The target was a peptidase A2 domain-containing protein from the Terrabacteria group: MNTVIHLSNSDLPFIEIIVYYNNKSIRLPRVLIDTGSSSTILKLDLVEEIGLTVELDDVLGTISGVGGSEFVFFKTVDAIEINDFRIENFQVDIGTMNYGINIDGIIGMDFLLRARGIIDLNELILICK

The starting binder was an antibody Fv: VH: QITLKESGPTLVKPTQTLTLTCTFSGFSLADPNGINSWIRQPPGKALEWLASILGDDRKLYNPSLKSRLTVTKDTSKNQVVLTMTNMDPVDTATYYCARRVGLALAYWGQGTLVTVSS VL: DIQMTQSPSSLSTSVGDRVTITCRASQDIRKALAWYQQKPGKAPKLLIYDASSLQSGVASRFSGSGSGTDFTFTISSLQPEDVATYFCQQYLTARLTFGQGTKLEIK

Computed backbone of the complex, before any changes:
């Protein structure tokens, strides 16, 4: 499977994903590919539309970056789909993601390793499997 | 330098609504980091978590009390407010506000004793 | 719901003695455990977080250990000012739960 990587004005690599949860789905058109992140993170304001919100028994964590740290909660989504490639029962972090750039989420190393992803910067494509 | 202070009535009659305010100094509640919680302690008894409010305004409530609790945040006044309806003598306790940054509740207010009696 | 069970419920011992308090979680909480000291009429004070990490400004005679479900809090040499009630608390999940406390006295 191949999908096109769209470069931002700052040369950051973006893809589109679809997230499935509780028989609902949401399209996230600006998800950053970030090999520097160990985890995949989705923006709370977007994914709460499909019921991804904090519950009492959710595990809380923190993520840290150059701009500081924030609390996240962990959810297992039914699937993440990129074009016609699909990973089921995948754990994501949910956070506010107010990083000063317009992103809907981050695809981290956890997803890329499980997808056996190849980032081809010459052709600007992501290859899964 | 971070301080928390609870304010509100110390005596409430049964069935009345309790409103408690936690005022923060030394940082801004507009900071999305941290979790602010209300915790109570009946005299001589264990601490009981009531409610939390996150920096992004998400709210969590103890399920046994959820129908009676409302927590709100006013960043312009640097305050978190707890409202608890239908007070009963068993609700007599010291009420604390506390703040979690990272892992544990590092910051606590001094607490306020609320007595519920006719 | 994660239950926290503390033991003993009370303890009376002498200045200079080693004090040990245990806390058991009803399910695996990894290292998401804190210990608090509470003196009469005062708010709890955080002593230990992440099961074993000493909070800034806390005396080195206080320590914690454990992971998973079984946790231990230790005072290496009891001082008169350590008379207090001690609580464990889990923070793995969004719901917070506390141990019932251990009242520590000097005989």
């Amino acid at each position: 499977m191949n999908t096109v990587i769209h470069l931002s004005n700052s040369d950051l690599p973006f893809i589109e994903i679809i997230v499935y949860y509780n028989n609902k789905s949401i399209r996230l058109p600006r998800v950053l590919i970030d090999t520097g992140s160990s985890s995949t993170i989705l923006k709370l304001d977007l994914v709460e539309e499909i019921g991804l919100t904090v519950e009492l028994d959710d595990v809380l964590g923190t993520i840290s970056g150059v701009g500081g740290s924030e609390f996240v909660f962990f959810k297992t989504v039914d699937a993440i789909e990129i074009n016609d490639f699909r990973i089921e029962n995948f754990q994501v972090d949910i956070g506010t993601m107010n990083y000063g750039i317009n992103i809907d989420g981050i695809i981290g190393m956890d997803f890329l390793l499980r997808a056996r992803g190849i980032i081809d910067l010459n052709e600007l494509i992501l290859i899964c499997k | 330098q971070i301080t928390l202070k609870e304010s509100g009535p110390t005596l409430v009659k049964p069935t009345q609504t309790l409103t408690l305010t936690c005022t923060f100094s030394g940082f801004s509640l507009a900071d999305p980091n941290g979790i602010n919680s209300w915790i109570r302690q009946p005299p001589g008894k264990a601490l009981e978590w009531l409610a939390s409010i996150l920096g992004d305004d998400r709210k969590l409530y103890n399920p046994s009390l959820k129908s009676r609790l409302t927590v709100t945040k006013d960043t312009s006044k640097n305050q978190v407010v707890l409202t608890m309806t239908n007070m009963d003598p068993v609700d007599t306790a010291t009420y604390y506000c506390a703040r979690r940054v990272g892992l544990a509740l590092a910051y606590w207010g001094q607490g306020t004793l609320v007595t519920v009696s006719s | 719901d994660i239950q926290m069970t503390q033991s003993p419920s009370s303890l009376s011992t002498s200045v200079g003695d080693r004090v040990t308090i245990t806390c058991r979680a009803s399910q695996d909480i990894r290292k998401a455990l804190a210990w608090y000291q509470q003196k009469p009429g005062k708010a709890p004070k955080l002593l230990i977080y992440d099961a074993s990490s000493l909070q800034s400004g806390v005396a080195s005679r206080f320590s914690g250990s454990g992971s998973g479900t079984d946790f231990t809090f230790t005072i290496s040499s009891l001082q008169p000012e350590d008379v207090a009630t001690y609580f464990c608390q889990q923070y793995l999940t969004a719901r917070l739960t506390f141990g019932q406390g251990t009242k520590l006295e000097i005989k």

The site centred on the target loop T53–V59 and strand residues L60, S69 and F71, with L44 and T96 also taking part. Binder residues are marked VH or VL, and numbering runs sequentially along each chain. All structures and outcomes were computed rather than measured, and real binding may differ.

## Round 1: VH N33→L and VL R95→V

VH N33, in CDR-H1, hydrogen-bonded to the backbone of target S69. VL R95, in CDR-L3, lay against target L56, bonded to it backbone to backbone, and formed a salt bridge with target D57. For this double variant, predicted binding deteriorated.

The leucine only grazed the target. The valine kept only the packing on L56, and VL A94 lost its backbone bond to target D58. A short, branched valine may have suited this loop poorly, although the two effects could not be separated.

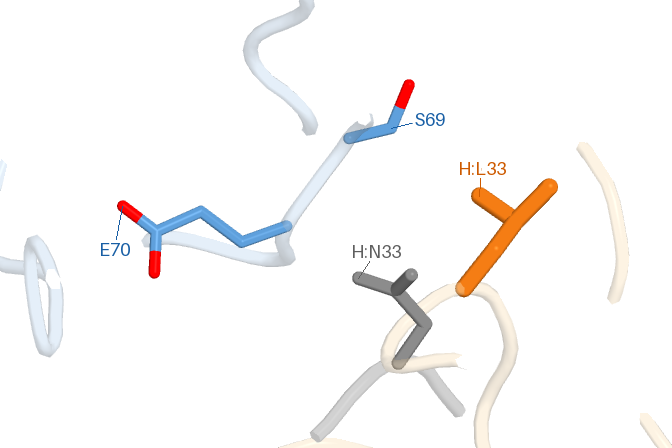
VH N33→L beside target S69 and E70, with the old side chain gray, the new one orange and target residues blue. In every panel, a dashed line is a polar contact in that particular model; only those that persist from model to model count as bonds in the text.

## Round 2: VH N33→T

Threonine replaced the asparagine that bonded to target S69. With this mutation, modelled affinity was preserved. Threonine made no lasting contact, suggesting that the bond contributed little.

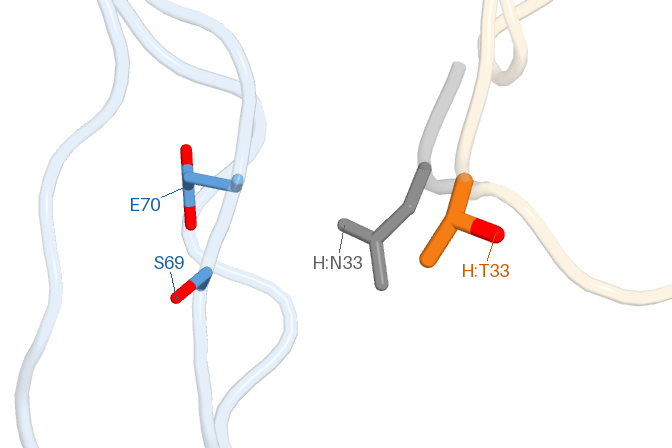
VH N33→T beside target S69 and E70.

## Round 3: VH N33→H

The same S69 partner became histidine, yielding a binder expected to grip as firmly as the working design. Histidine bonded to the backbone of target G67 and S69 and rested against G68 and S69, but the added contacts brought no evident advantage.

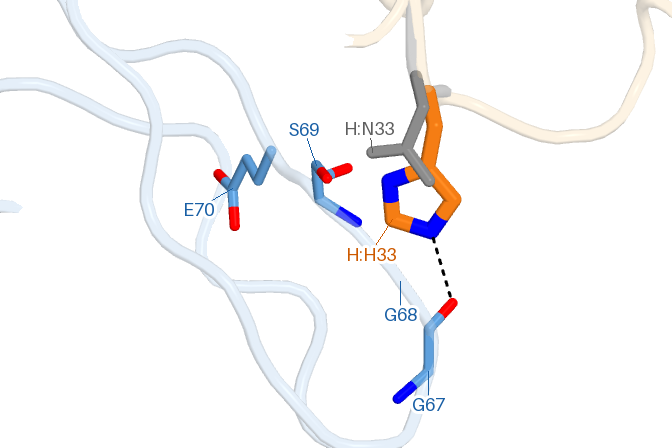
VH N33→H with target G67, G68, S69 and E70.

## Round 4: VH I35→M

VH I35, in CDR-H1, leaned on target F71. For the methionine variant, computed binding persisted unchanged. Methionine still met F71, so either hydrophobic side chain seemed adequate. Elsewhere, VH L54 reached target F73, and VL A94 lost its backbone bond to target D58.

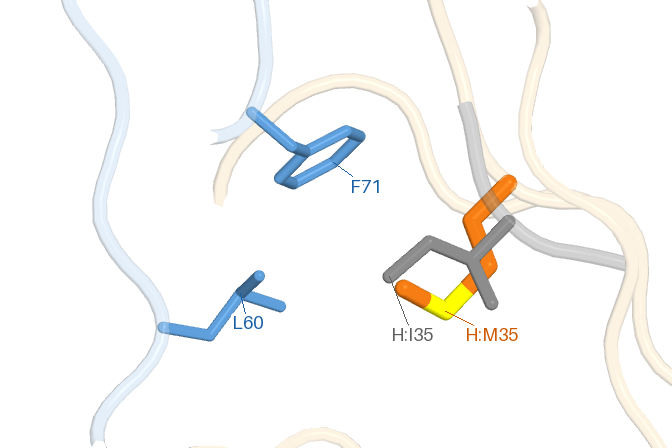
VH I35→M with target L60 and F71.

## Round 5: VH N33→D

Aspartate replaced the amide that bonded to target S69, and predicted affinity held steady. The acid only brushed S69, again suggesting a dispensable bond.

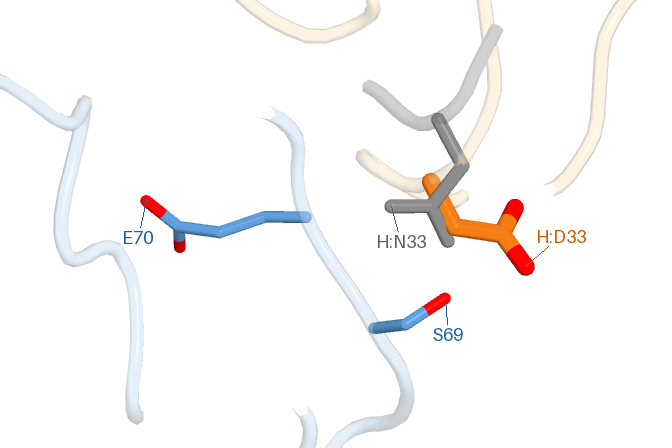
VH N33→D beside target S69 and E70.

## Round 6: VL R30→S

VL R30, in CDR-L1, had no persistent contact with the target. Serine yielded a binder modelled to hold on just as firmly. It too stayed clear, which probably explained the tolerance. The starting sequence remained the working design.

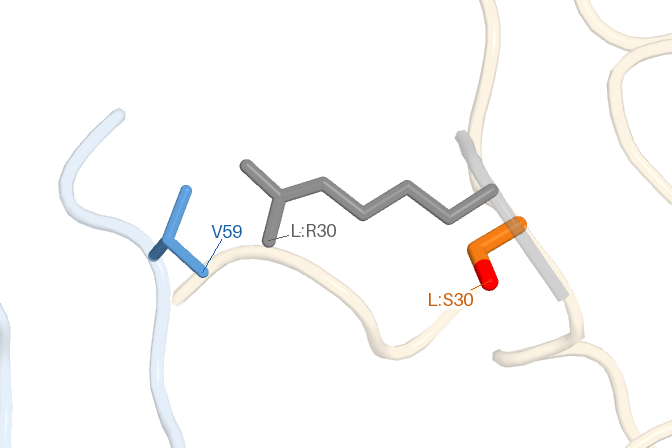
VL R30→S with target V59.

## Round 7: VL A94→M

VL A94, in CDR-L3, touched target L56 and L60 and made backbone bonds with L56 and D58. For the methionine variant, predicted binding improved, and it became the working design.

Methionine met both leucines and kept only the L56 bond. Its longer nonpolar side chain plausibly filled the space beside them better. Meanwhile, VH R58 gained a salt bridge with target D45, and VH L60 lost touch with target V54.

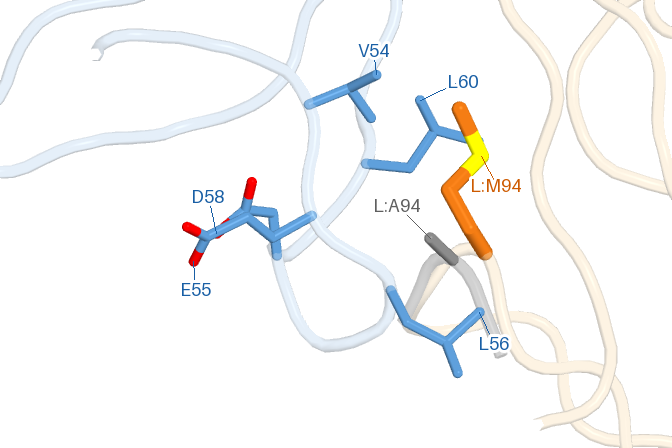
VL A94→M among target V54, E55, L56, D58 and L60.

## Round 8: VH N33→S

VH N33 now only skimmed target S69 and E70. With serine there, expected affinity was preserved, and the mutation was not kept. Serine made no stable contact, consistent with a permissive position. Contacts in CDR-H2 rearranged without apparent net effect.

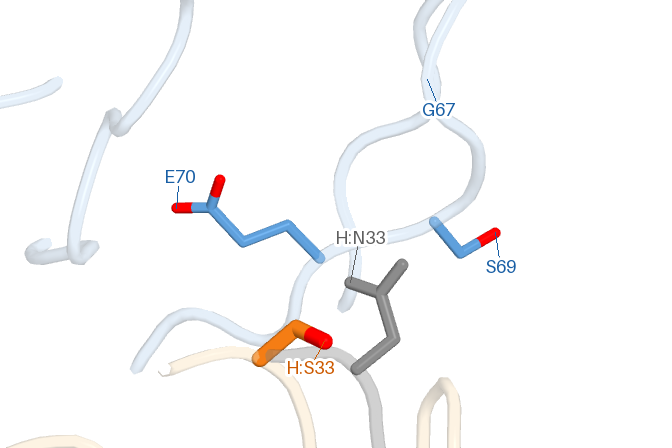
VH N33→S with target G67, S69 and E70.

## Round 9: VL L92→V

VL L92, in CDR-L3, covered target V59 and shared a backbone bond with target L60. Valine gave a binder predicted to grip about as firmly, and leucine stayed. The backbone bond survived while the V59 packing disappeared, so that packing appeared inessential.

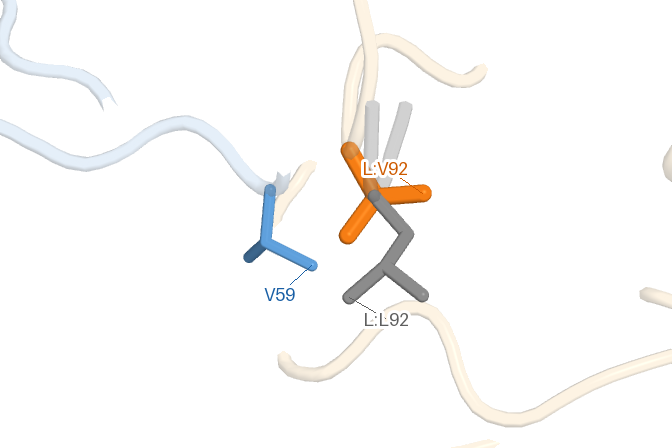
VL L92→V beside target V59.

## Round 10: VH Y61→W and VL L92→G

VH Y61, in CDR-H2, scarcely reached target L56, while VL L92 engaged target V59 and L60. For this pair, computed binding deteriorated sharply.

Tryptophan remained marginal, glycine kept only the backbone bond, and VH D56 lost contact with target T96. Since valine had given up V59 harmlessly, glycine's flexibility was a likelier cause than lost packing. The bulky tryptophan could also have been responsible.

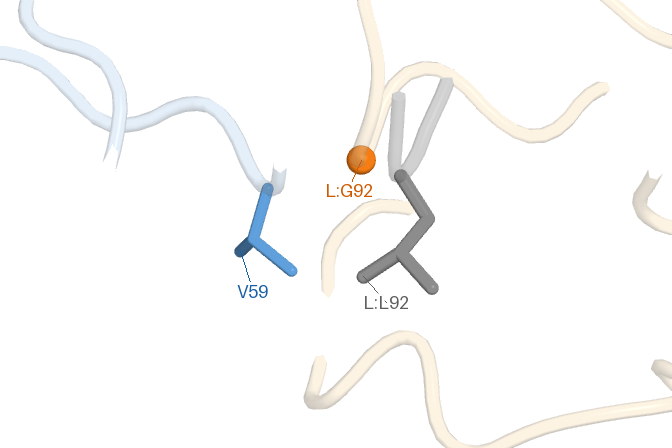
VL L92→G beside target V59.

## Round 11: VL L92→R and VL T93→H

VL L92 met target V59 and L60, and VL T93 sat against target D57 and D58. Where both were mutated, modelled affinity slipped.

Arginine retained leucine's contacts, but histidine touched only D57. VH R58 lost its bridge to target D45, although VL M94 gained a backbone bond to target D58 and VH L60 met target E55. These mixed changes did not identify a cause.

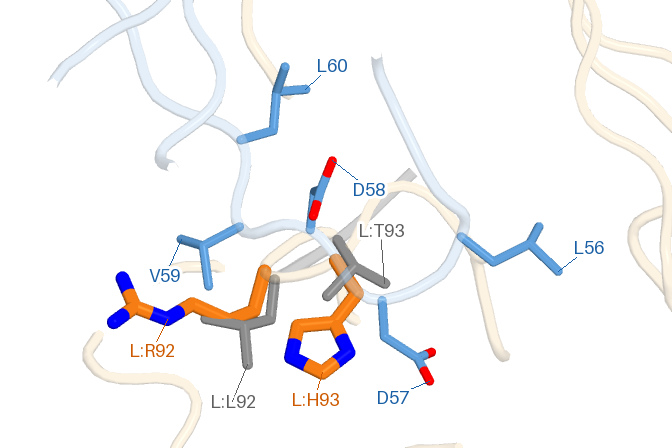
VL L92→R and VL T93→H along target L56 to L60.

## Round 12: VH D56→N

VH D56, in CDR-H2, rested against target T96. Asparagine yielded a binder expected to grip more firmly, and it joined the working design.

The amide hydrogen-bonded to target E48. Removing a negative charge near this glutamate plausibly eased repulsion while supplying a donor. VH R58 left target L44, D45 and E48 to bond with the backbone of target V54 and form a salt bridge with E55. VH L54 settled against target F71.

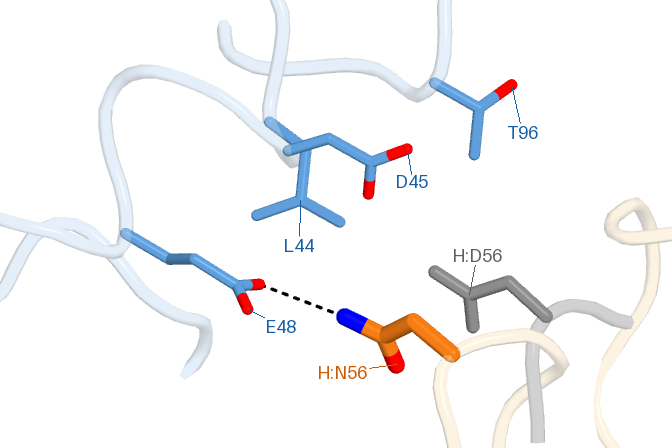
VH D56→N with target L44, D45, E48 and T96.

## Round 13: VH L54→S and VH R58→E

Within CDR-H2, VH L54 touched target F71, and VH R58 held target V54 and E55. For the double variant, predicted binding deteriorated greatly.

The binder could not be placed reliably, leaving its contacts unknown. Glutamate may have been repelled by the acidic surface, and serine may have been a poor partner for F71, but neither was tested alone.

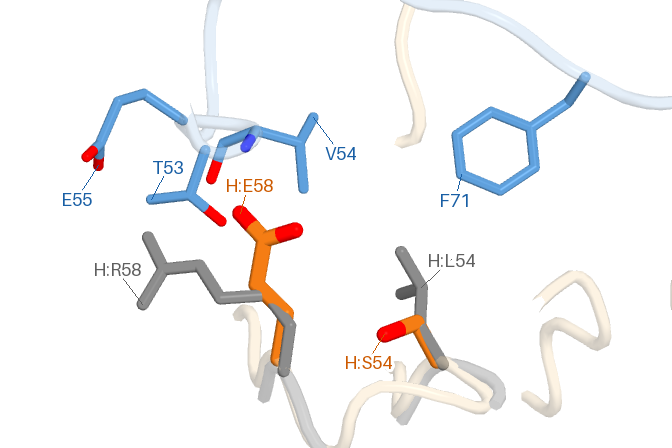
VH L54→S and VH R58→E, laid onto the earlier design's pose, with target T53, V54, E55 and F71.

## Round 14: VH G102→N and VL R95→Y

VH G102, in CDR-H3, lightly touched target T62. VL R95 lay against target L56 and paired with D57. With both mutations, computed affinity climbed, and both were carried forward.

Asparagine hydrogen-bonded to target S69. Tyrosine kept the L56 packing without the salt bridge, and VL T93 gained a bond to the backbone of target L56. The new bonds, or a ring covering L56 better than valine had, might explain the gain, but neither mutation could be credited separately.

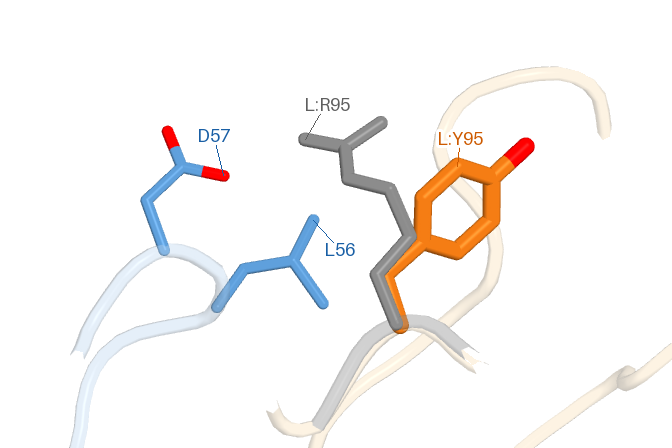
VL R95→Y beside target L56 and D57.

## Round 15: VH R58→F

VH R58 bonded to the backbone of target V54 and paired with E55. Phenylalanine yielded a binder predicted to grip far less firmly than the working design.

The ring lay on target T53 and V54 but could make neither polar interaction. Despite some new packing elsewhere, VH L54, N102 and L103 lost contacts with target F71, S69 and L60, respectively. Arginine probably both complemented the local charge and helped seat VH.

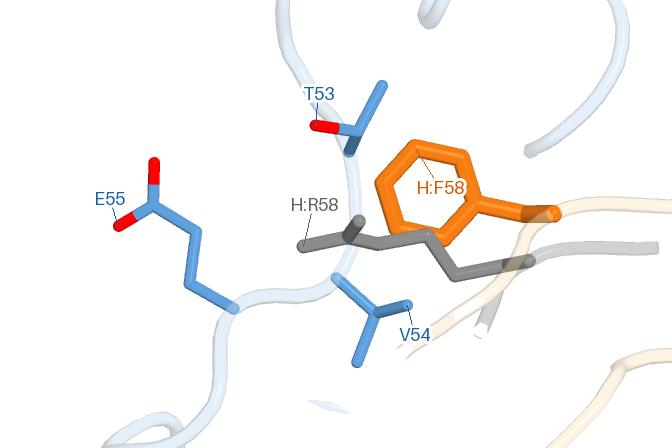
VH R58→F with target T53, V54 and E55.

## The resulting design

The best design came from round 14 and carried VH D56→N, VH G102→N, VL A94→M and VL R95→Y. It had a confidently modelled interface and was predicted to bind far better than the start: VH: QITLKESGPTLVKPTQTLTLTCTFSGFSLADPNGINSWIRQPPGKALEWLASILGNDRKLYNPSLKSRLTVTKDTSKNQVVLTMTNMDPVDTATYYCARRVNLALAYWGQGTLVTVSS VL: DIQMTQSPSSLSTSVGDRVTITCRASQDIRKALAWYQQKPGKAPKLLIYDASSLQSGVASRFSGSGSGTDFTFTISSLQPEDVATYFCQQYLTMYLTFGQGTKLEIK

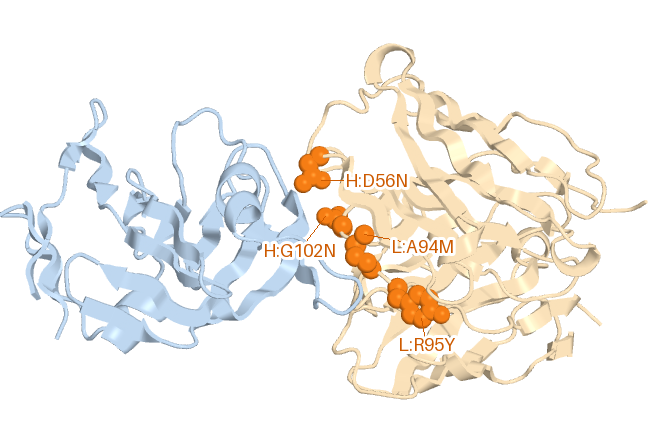
The whole complex, with the target pale blue, the binder pale orange and side chains that differ from the start as orange spheres.

The predictions favored nonpolar cover for the target's hydrophobic residues. VH W49, L60 and P63, with VL M94 and Y95, surrounded target L56. VL M94 and VH L103 met target L60, while VH I35, L54 and L103 met target F71. Methionine was preferred to alanine at VL 94, and leucine or valine served at VL 92, whose backbone bonded to the target.

Near the target's acidic residues, the predictions favored a neutral amide at VH 56 and arginine at VH 58. Asparagine at VH 102 and tyrosine at VL 95 were favored together, whereas VH 33 and VL 30 offered little leverage.

They argued against an acid at VH 56 and phenylalanine at VH 58. Four pairs were also disfavored: VH L54→S with VH R58→E, VH Y61→W with VL L92→G, and, less severely, VL L92→R with VL T93→H and VH N33→L with VL R95→V.